Side-chain changes in a nanobody against a Micromonospora carrier domain

The target was a carrier domain-containing protein from Micromonospora, possibly just one domain of it: MDDIERAIHDFIADVLLEGEDISFDERTPLLEHRLIDSLNVEELIAFVESTYSITLSDWPHSKWETIQNMAGLIRAHSPTISGGRHAQNRRHA

The starting nanobody, numbered sequentially along its chain, was: EVQLVESGGGLVQTGDSLRLSCAASGSISIFDKAAWFRQAPGKQRELVARVKFDGSKFYADFAKVRFTISRDTAKQTVYLQMSSLRPEDTAVYYCAVDDDEEAYWGQGTQVTVSS

Here is the predicted structure of the unmutated complex.
């Protein structure tokens, strides 16, 4: 798992599942397999949107059903993920 | 049909306390989880606290010291006791409940904290 996928995985494991011994990975369908419930989904949306400055509601749930899917949307659309390149440019100015 | 009604919001001063209430009505008899979220102007909605049917509680970091979530299962009511309020706590506060199949939301109650 990359760092975005790990951050989301750890949030689900620690905050939503509260340390229950439940096995899942970045490819596990979260709602379809009922890993998390509807309230957990709202908490997950809030975490992702505030952390990465994207709006998940712009996409149907099927586009972010897994951690891997969510991380893909984040990498493609989050301004905070490209911040390192802006910081490097400012150093040369 | 399930209806959630938040109350207890209002305009208060820095340092004041407020107790928010979320009353469930309609056909819901027992809910597994209840939570409070908040949304400040221009910001994304964020979790404040969650309480489960067994009484276990979770708090966002900003809420751990100053806020207490509780529930009264006989009244199907969830509370958020807020103390030492600060201007940055200004937001619409929403309650949400989960009945094992769906999440239900209230309309929100405004909390405004002036300096």
């Amino acid at each position: 798992m990359d760092d975005i996928e790990r951050a989301i995985h750890d949030f689900i494991a620690d905050v939503l599942l509260e340390g229950e011994d439940i096995s899942f990975d970045e490819r596990t369908p979260l709602l379809e397999h009922r890993l998390i419930d509807s309230l957990n989904v709202e908490e997950l949306i809030a975490f992702v949107e505030s952390t990465y400055s994207i709006t998940l509601s712009d996409w149907p749930h099927s586009k972010w059903e897994t951690i891997q899917n969510m991380a893909g949307l984040i990498r493609a659309h989050s301004p905070t993920i490209s911040g390192g390149r802006h910081a490097q440019n400012r150093r040369h100015a | 049909e399930v209806q959630l009604v938040e109350s207890g919001g209002g305009l208060v001063q820095t340092g004041d306390s407020l107790r928010l209430s979320c009353a469930a009505s309609g056909s819901i008899s027992i809910f597994d989880k209840a939570a409070w979220f908040r949304q400040a102007p221009g910001k994304q909605r964020e979790l404040v606290a969650r309480v489960k049917f067994d009484g276990s509680k979770f708090y966002a970091d900003f809420a751990k010291v100053r806020f207490t979530i509780s529930r009264d299962t006989a009244k199907q009511t969830v509370y958020l006791q807020m103390s030492s309020l600060r201007p940055e706590d200004t937001a619409v506060y929403y309650c949400a409940v989960d009945d094992d199949e769906e999440a239900y939301w209230g309309q929100g109650t405004q909390v405004t904290v002036s300096s």

All structures and binding effects described here were predicted by computer, and none was measured.

Step 1. We began with E101D in the binder's CDR3, where the glutamate's backbone made a hydrogen bond to target S38. The modelled interaction got stronger, and this design became the parent sequence. In place of that bond, D101 formed a salt bridge with target R34. The charge was unchanged, so the shorter side chain probably just fitted better.

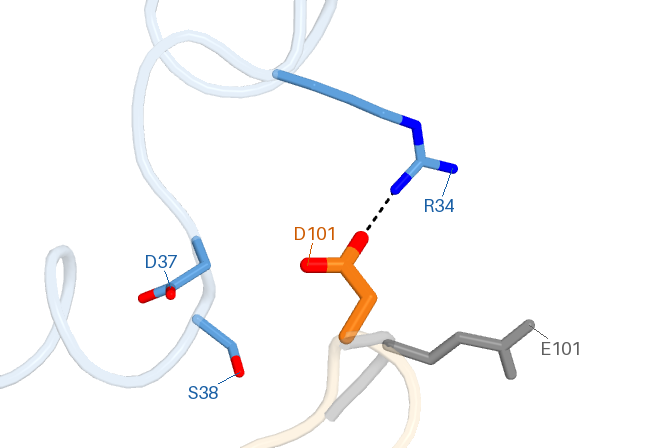
E101D beside target R34, D37 and S38, with the old side chain in gray, the new one in orange and target residues in blue. In every panel, a dashed line is a polar contact in that particular model; the text follows the consensus of the predictions, so the two can differ.

Step 2. D101N removed the charge that paired with target R34. The modelled interaction held about steady, and the parent sequence kept D101. The asparagine hydrogen-bonded to the backbone of target S38 instead, suggesting that a short polar side chain mattered more than the salt bridge.

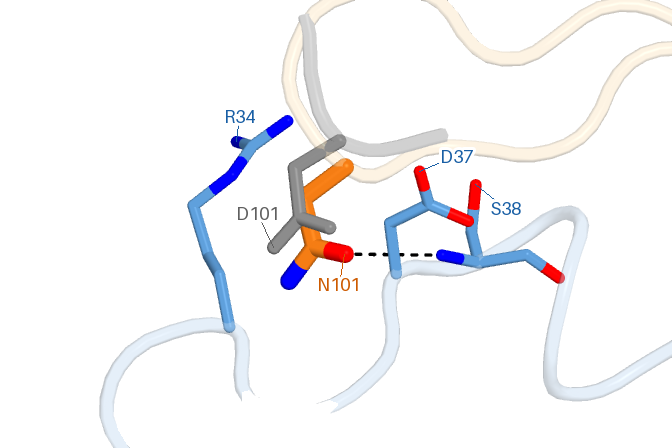
D101N with target R34, D37 and S38.

Step 3. R50K altered a CDR2 arginine that bonded to the backbone of target V15, formed salt bridges with target E18 and E43, and lay against E43. The modelled interaction weakened, so R50 stayed. Lysine made the same contacts, leaving the result only partly explained. Elsewhere, binder R45 gained a salt bridge to target E42, while binder K33 and D98 lost contacts with target N40 and D37, respectively. Arginine's broad, branched tip may have held several partners at once more comfortably.

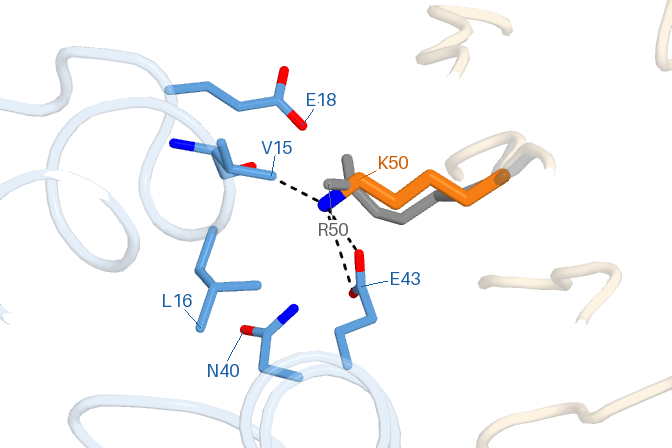
R50K among target V15, L16, E18, N40 and E43.

Step 4. In CDR3, D98F replaced an aspartate that sat against target D37, like charge beside like charge. The result was a weaker modelled interaction, and the change was dropped. The ring touched target S38, L39 and E42, but binder A35 lost contact with L39 and binder K33 lost its bond to target N40. Phenylalanine may have been bulky enough to disturb its neighbours.

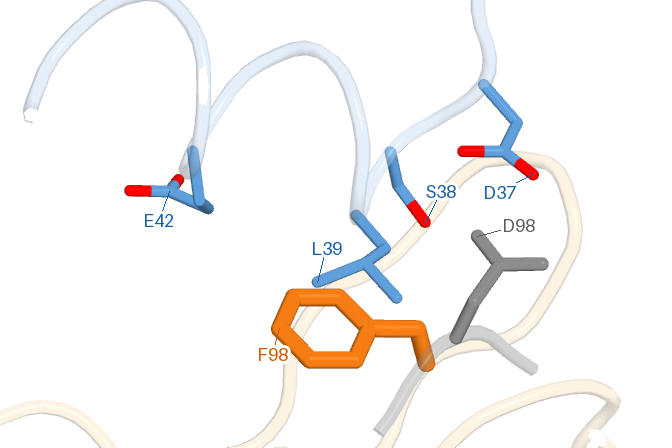
D98F near target D37, S38, L39 and E42.

Step 5. R50Y put an aromatic ring where the binder's arginine linked target V15, E18 and E43. The modelled interaction became far weaker, and R50 was retained. The complex could not be placed with confidence, so there were no new contacts to interpret. Plausibly, a rigid, neutral ring could not satisfy the two glutamates.

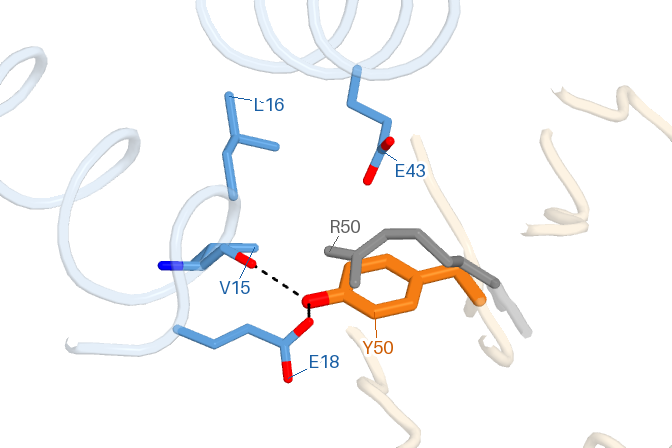
R50Y with target V15, L16, E18 and E43.

Step 6. A103V enlarged a CDR3 alanine that rested on target S38 and E42. This strengthened the modelled interaction and gave us a new parent sequence. The valine touched target S38 and L39, its extra methyl groups probably improving the hydrophobic fit. Nearby, binder D101 traded its salt bridge with target R34 for a further hydrogen bond to S38, and binder D98 no longer pressed on target D37.

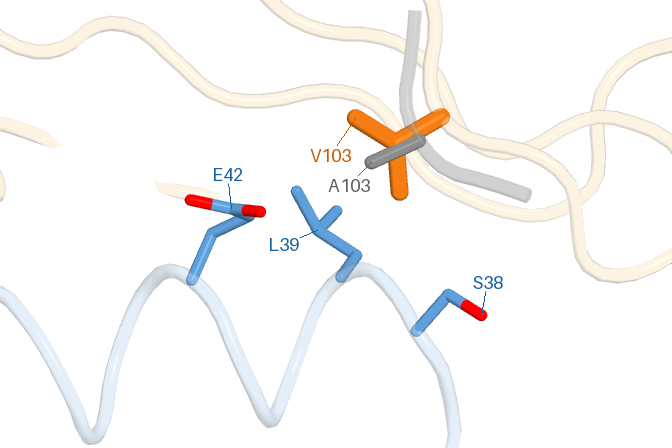
A103V beside target S38, L39 and E42.

Step 7. D101E restored the original glutamate, at a position that now hydrogen-bonded to both the backbone and the side chain of target S38. The modelled interaction came out weaker, so D101 remained. Glutamate only grazed S38, and binder D32 ended up near the like-charged target D37. One extra methylene apparently carried the carboxylate beyond the reach that suited the serine.

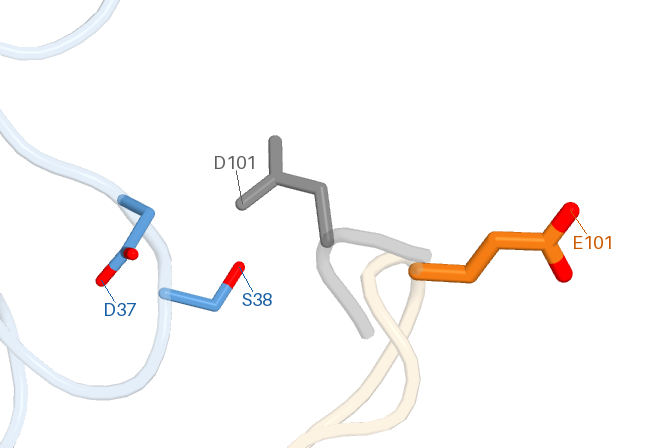
D101E with target D37 and S38.

Step 8. D98N neutralized the binder aspartate lying close to target D37 and against target L39. There was little change in the modelled interaction, and the parent sequence stood. N98 hydrogen-bonded to D37 and still touched L39, but binder D101 lost two bonds to target S38. That loss may have cancelled any relief from the charge repulsion.

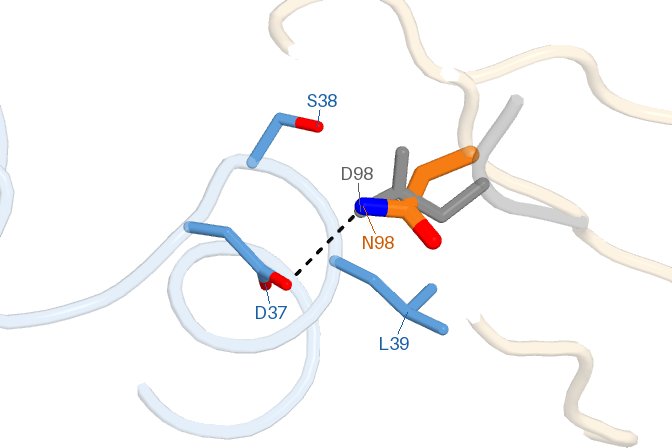
D98N near target D37, S38 and L39.

Step 9. V103D introduced a charge where the binder's valine lay on target S38 and L39. The modelled interaction weakened sharply, and V103 was kept. The aspartate still touched S38 but lost L39 and sat close to target E42. Giving up a hydrophobic contact while bringing two acids together was the likely cost, and new salt bridges elsewhere did not make up for it.

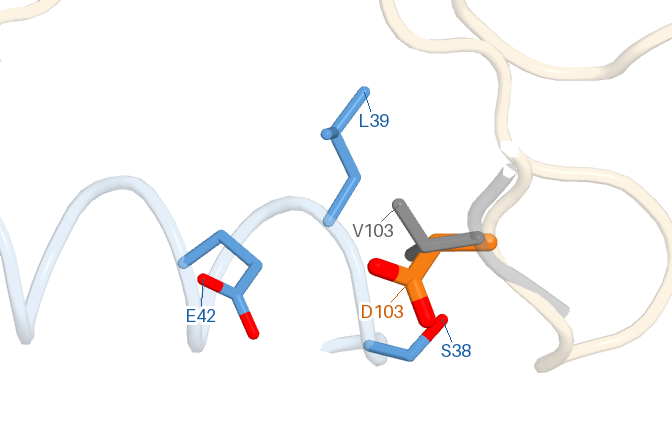
V103D beside target S38, L39 and E42.

Step 10. D101L swapped the binder aspartate bonded to target S38 for a hydrophobic residue of similar shape. A weaker modelled interaction followed, leaving the parent sequence as it was. Leucine made scant contact with S38, and binder D32 again approached target D37. With no polar atoms in its side chain, leucine presumably had little to offer the serine.

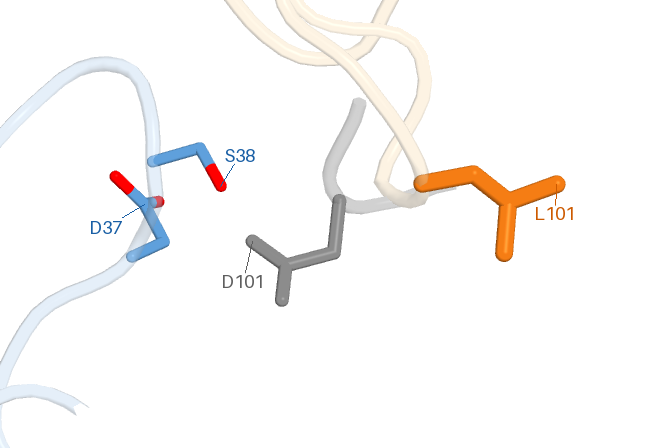
D101L with target D37 and S38.

Step 11. With D101Y, that same partner of target S38 became a large aromatic residue. The modelled interaction got weaker, and we kept the aspartate. Tyrosine hardly reached S38. Its hydroxyl can form hydrogen bonds, but probably sat too far from the binder's backbone to make these ones.

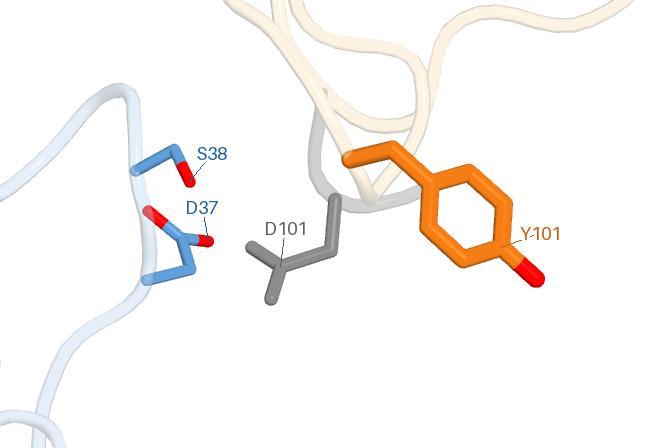
D101Y with target D37 and S38.

Step 12. F58H changed a CDR2 ring that leaned on target V15. The modelled interaction was essentially unchanged, so F58 stayed. Histidine rested on V15 too, which suggested that a smaller, more polar ring could cover the valine about as well.

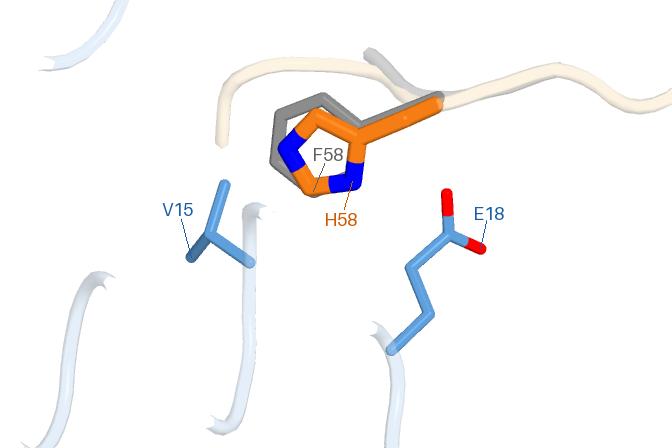
F58H near target V15 and E18.

Step 13. In CDR1, K33Y replaced a lysine that formed a salt bridge with target D37, lay along target L39 and hydrogen-bonded to target N40. The modelled interaction was much weaker, and the change was discarded. Tyrosine touched D37 and L39 and bonded to target N40 and E43, so it was not short of contacts. What it lacked was the positive charge, which was probably what this acidic patch needed most.

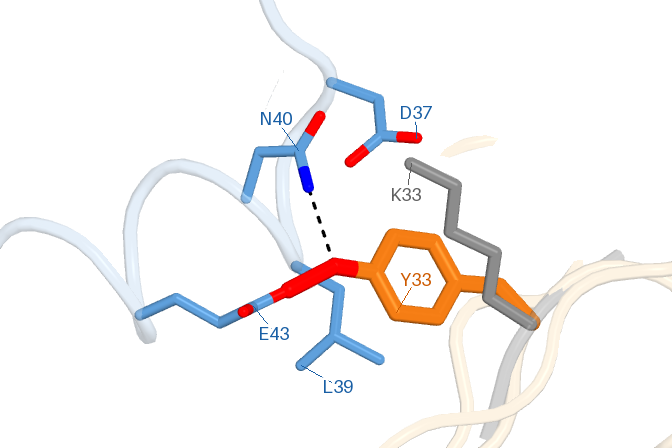
K33Y among target D37, L39, N40 and E43.

Step 14. D101K reversed the charge of the binder residue hydrogen-bonded to target S38. This weakened the modelled interaction, and D101 stayed in place. Lysine only brushed S38, while binder D32 moved near target D37. Like glutamate, it was probably too long, so neither sign of charge could stand in for a short polar group.

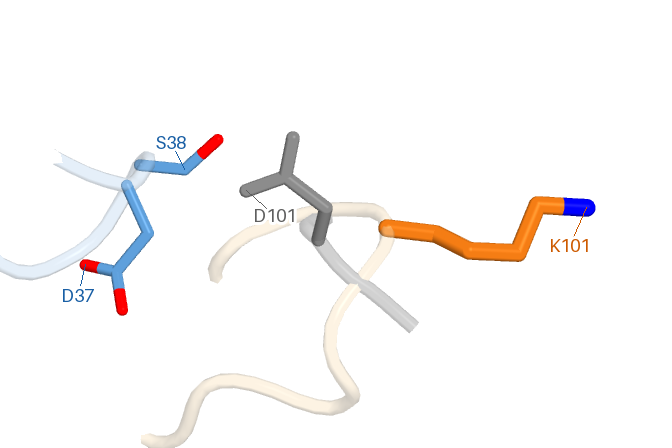
D101K with target D37 and S38.

Step 15. R50Q offered a neutral amide in place of the binder arginine engaging target V15, E18 and E43. The modelled interaction grew weaker, so the parent sequence kept R50. Glutamine made only faint contact with target V15, N40 and E43, although binder Q44 and K52 picked up hydrogen bonds elsewhere. Together with lysine and tyrosine, this suggested that the site needed both arginine's charge and its shape.

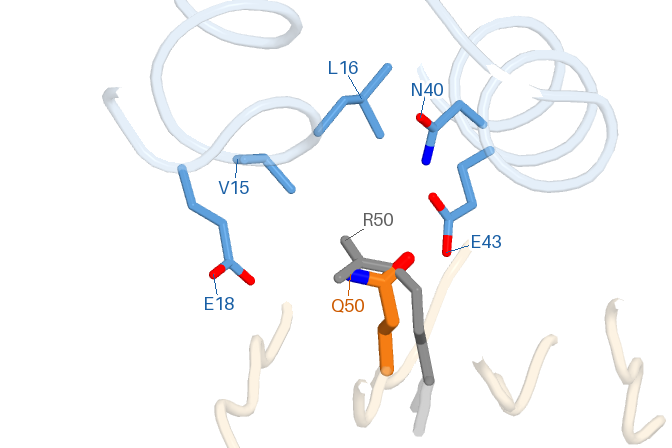
R50Q among target V15, L16, E18, N40 and E43.

Step 16. A35P altered a small CDR1 residue touching target L39. The modelled interaction stayed much the same, and the change was not carried forward. Proline kept L39 and also reached target E43. Binder Q44 gained a bond to target T55 while binder D101 lost one to target S38, so gains and losses may have balanced.

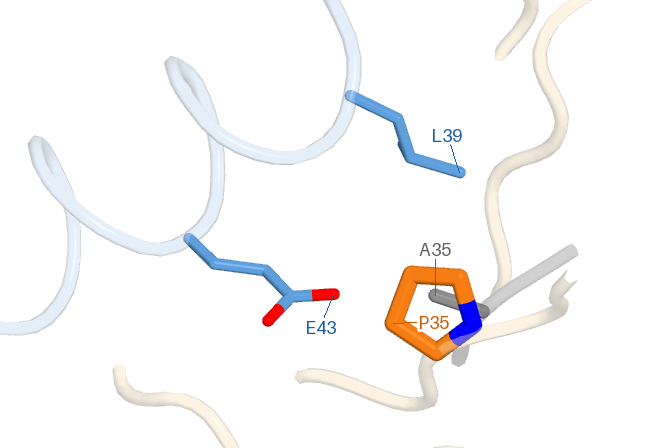
A35P beside target L39 and E43.

Step 17. D98L placed a branched hydrocarbon where the binder's aspartate touched target L39 and faced the like charge of target D37. The modelled interaction got stronger, and this became the parent sequence. L98 nestled against both D37 and L39. Since asparagine had made no difference and phenylalanine had hurt, the gain probably came from removing the repulsion with a hydrophobic side chain of suitable size.

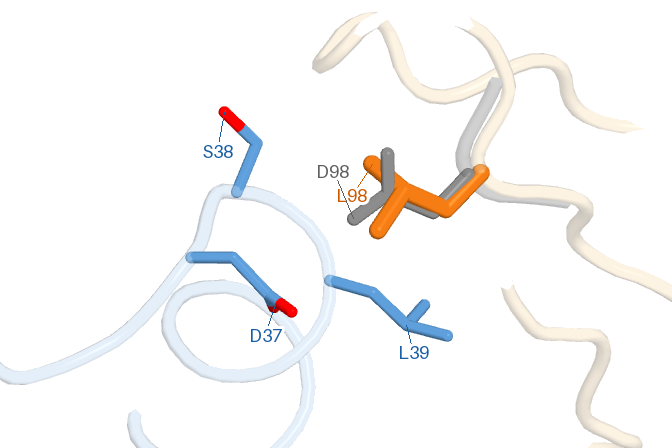
D98L near target D37, S38 and L39.

Step 18. F31I changed a CDR1 residue with no consistent contact with the target. The modelled interaction remained about where it was, and F31 was kept. Isoleucine found no lasting contact either, as might be expected away from the interface.

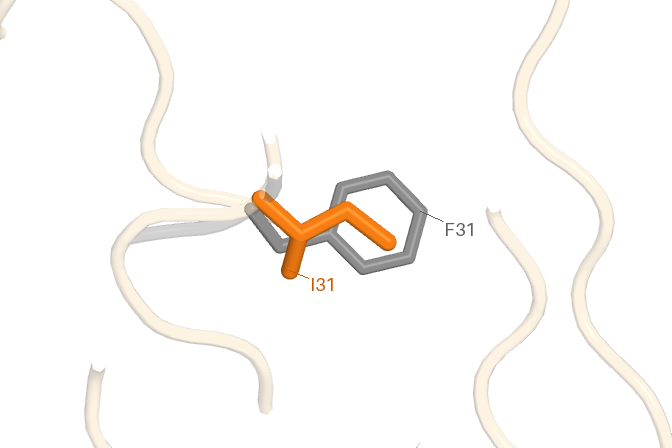
F31I, with no target residue close enough to be drawn.

The best design carried E101D, A103V and D98L, all in CDR3. Its modelled interaction was far stronger than that of the starting nanobody, though the predicted interface was only moderately confident.

Its sequence was: EVQLVESGGGLVQTGDSLRLSCAASGSISIFDKAAWFRQAPGKQRELVARVKFDGSKFYADFAKVRFTISRDTAKQTVYLQMSSLRPEDTAVYYCAVLDDDEVYWGQGTQVTVSS

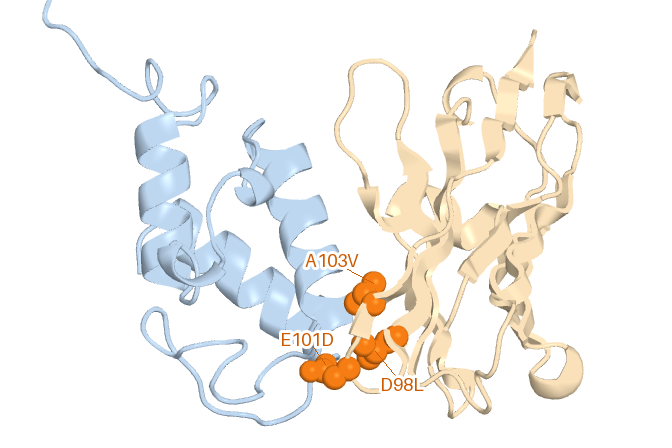
The final complex, with the target in pale blue, the binder in pale orange and the side chains that differ from the start as orange spheres.

So what did this target want? The predictions favored positive charge facing its acidic residues: binder K33 at target D37, and specifically arginine at binder position 50, between target E18 and E43. Around target L39 they favored modest hydrophobic side chains, leucine at binder position 98 and valine at 103. At binder position 101 they favored a short polar residue able to bond to target S38, with asparagine matching aspartate in the one setting where they were compared.

Binder positions 31, 35 and 58 tolerated the single change each received. Binder K52 paired with target E18, and framework residues F37, Q44, L47 and W105 covered the target's surface from E42 to S50, but their importance went untested. The predictions argued against aromatic rings at binder positions 33, 50 and 98, long or nonpolar side chains at 101, and acids at 98 or 103, where the target already presented a negative charge.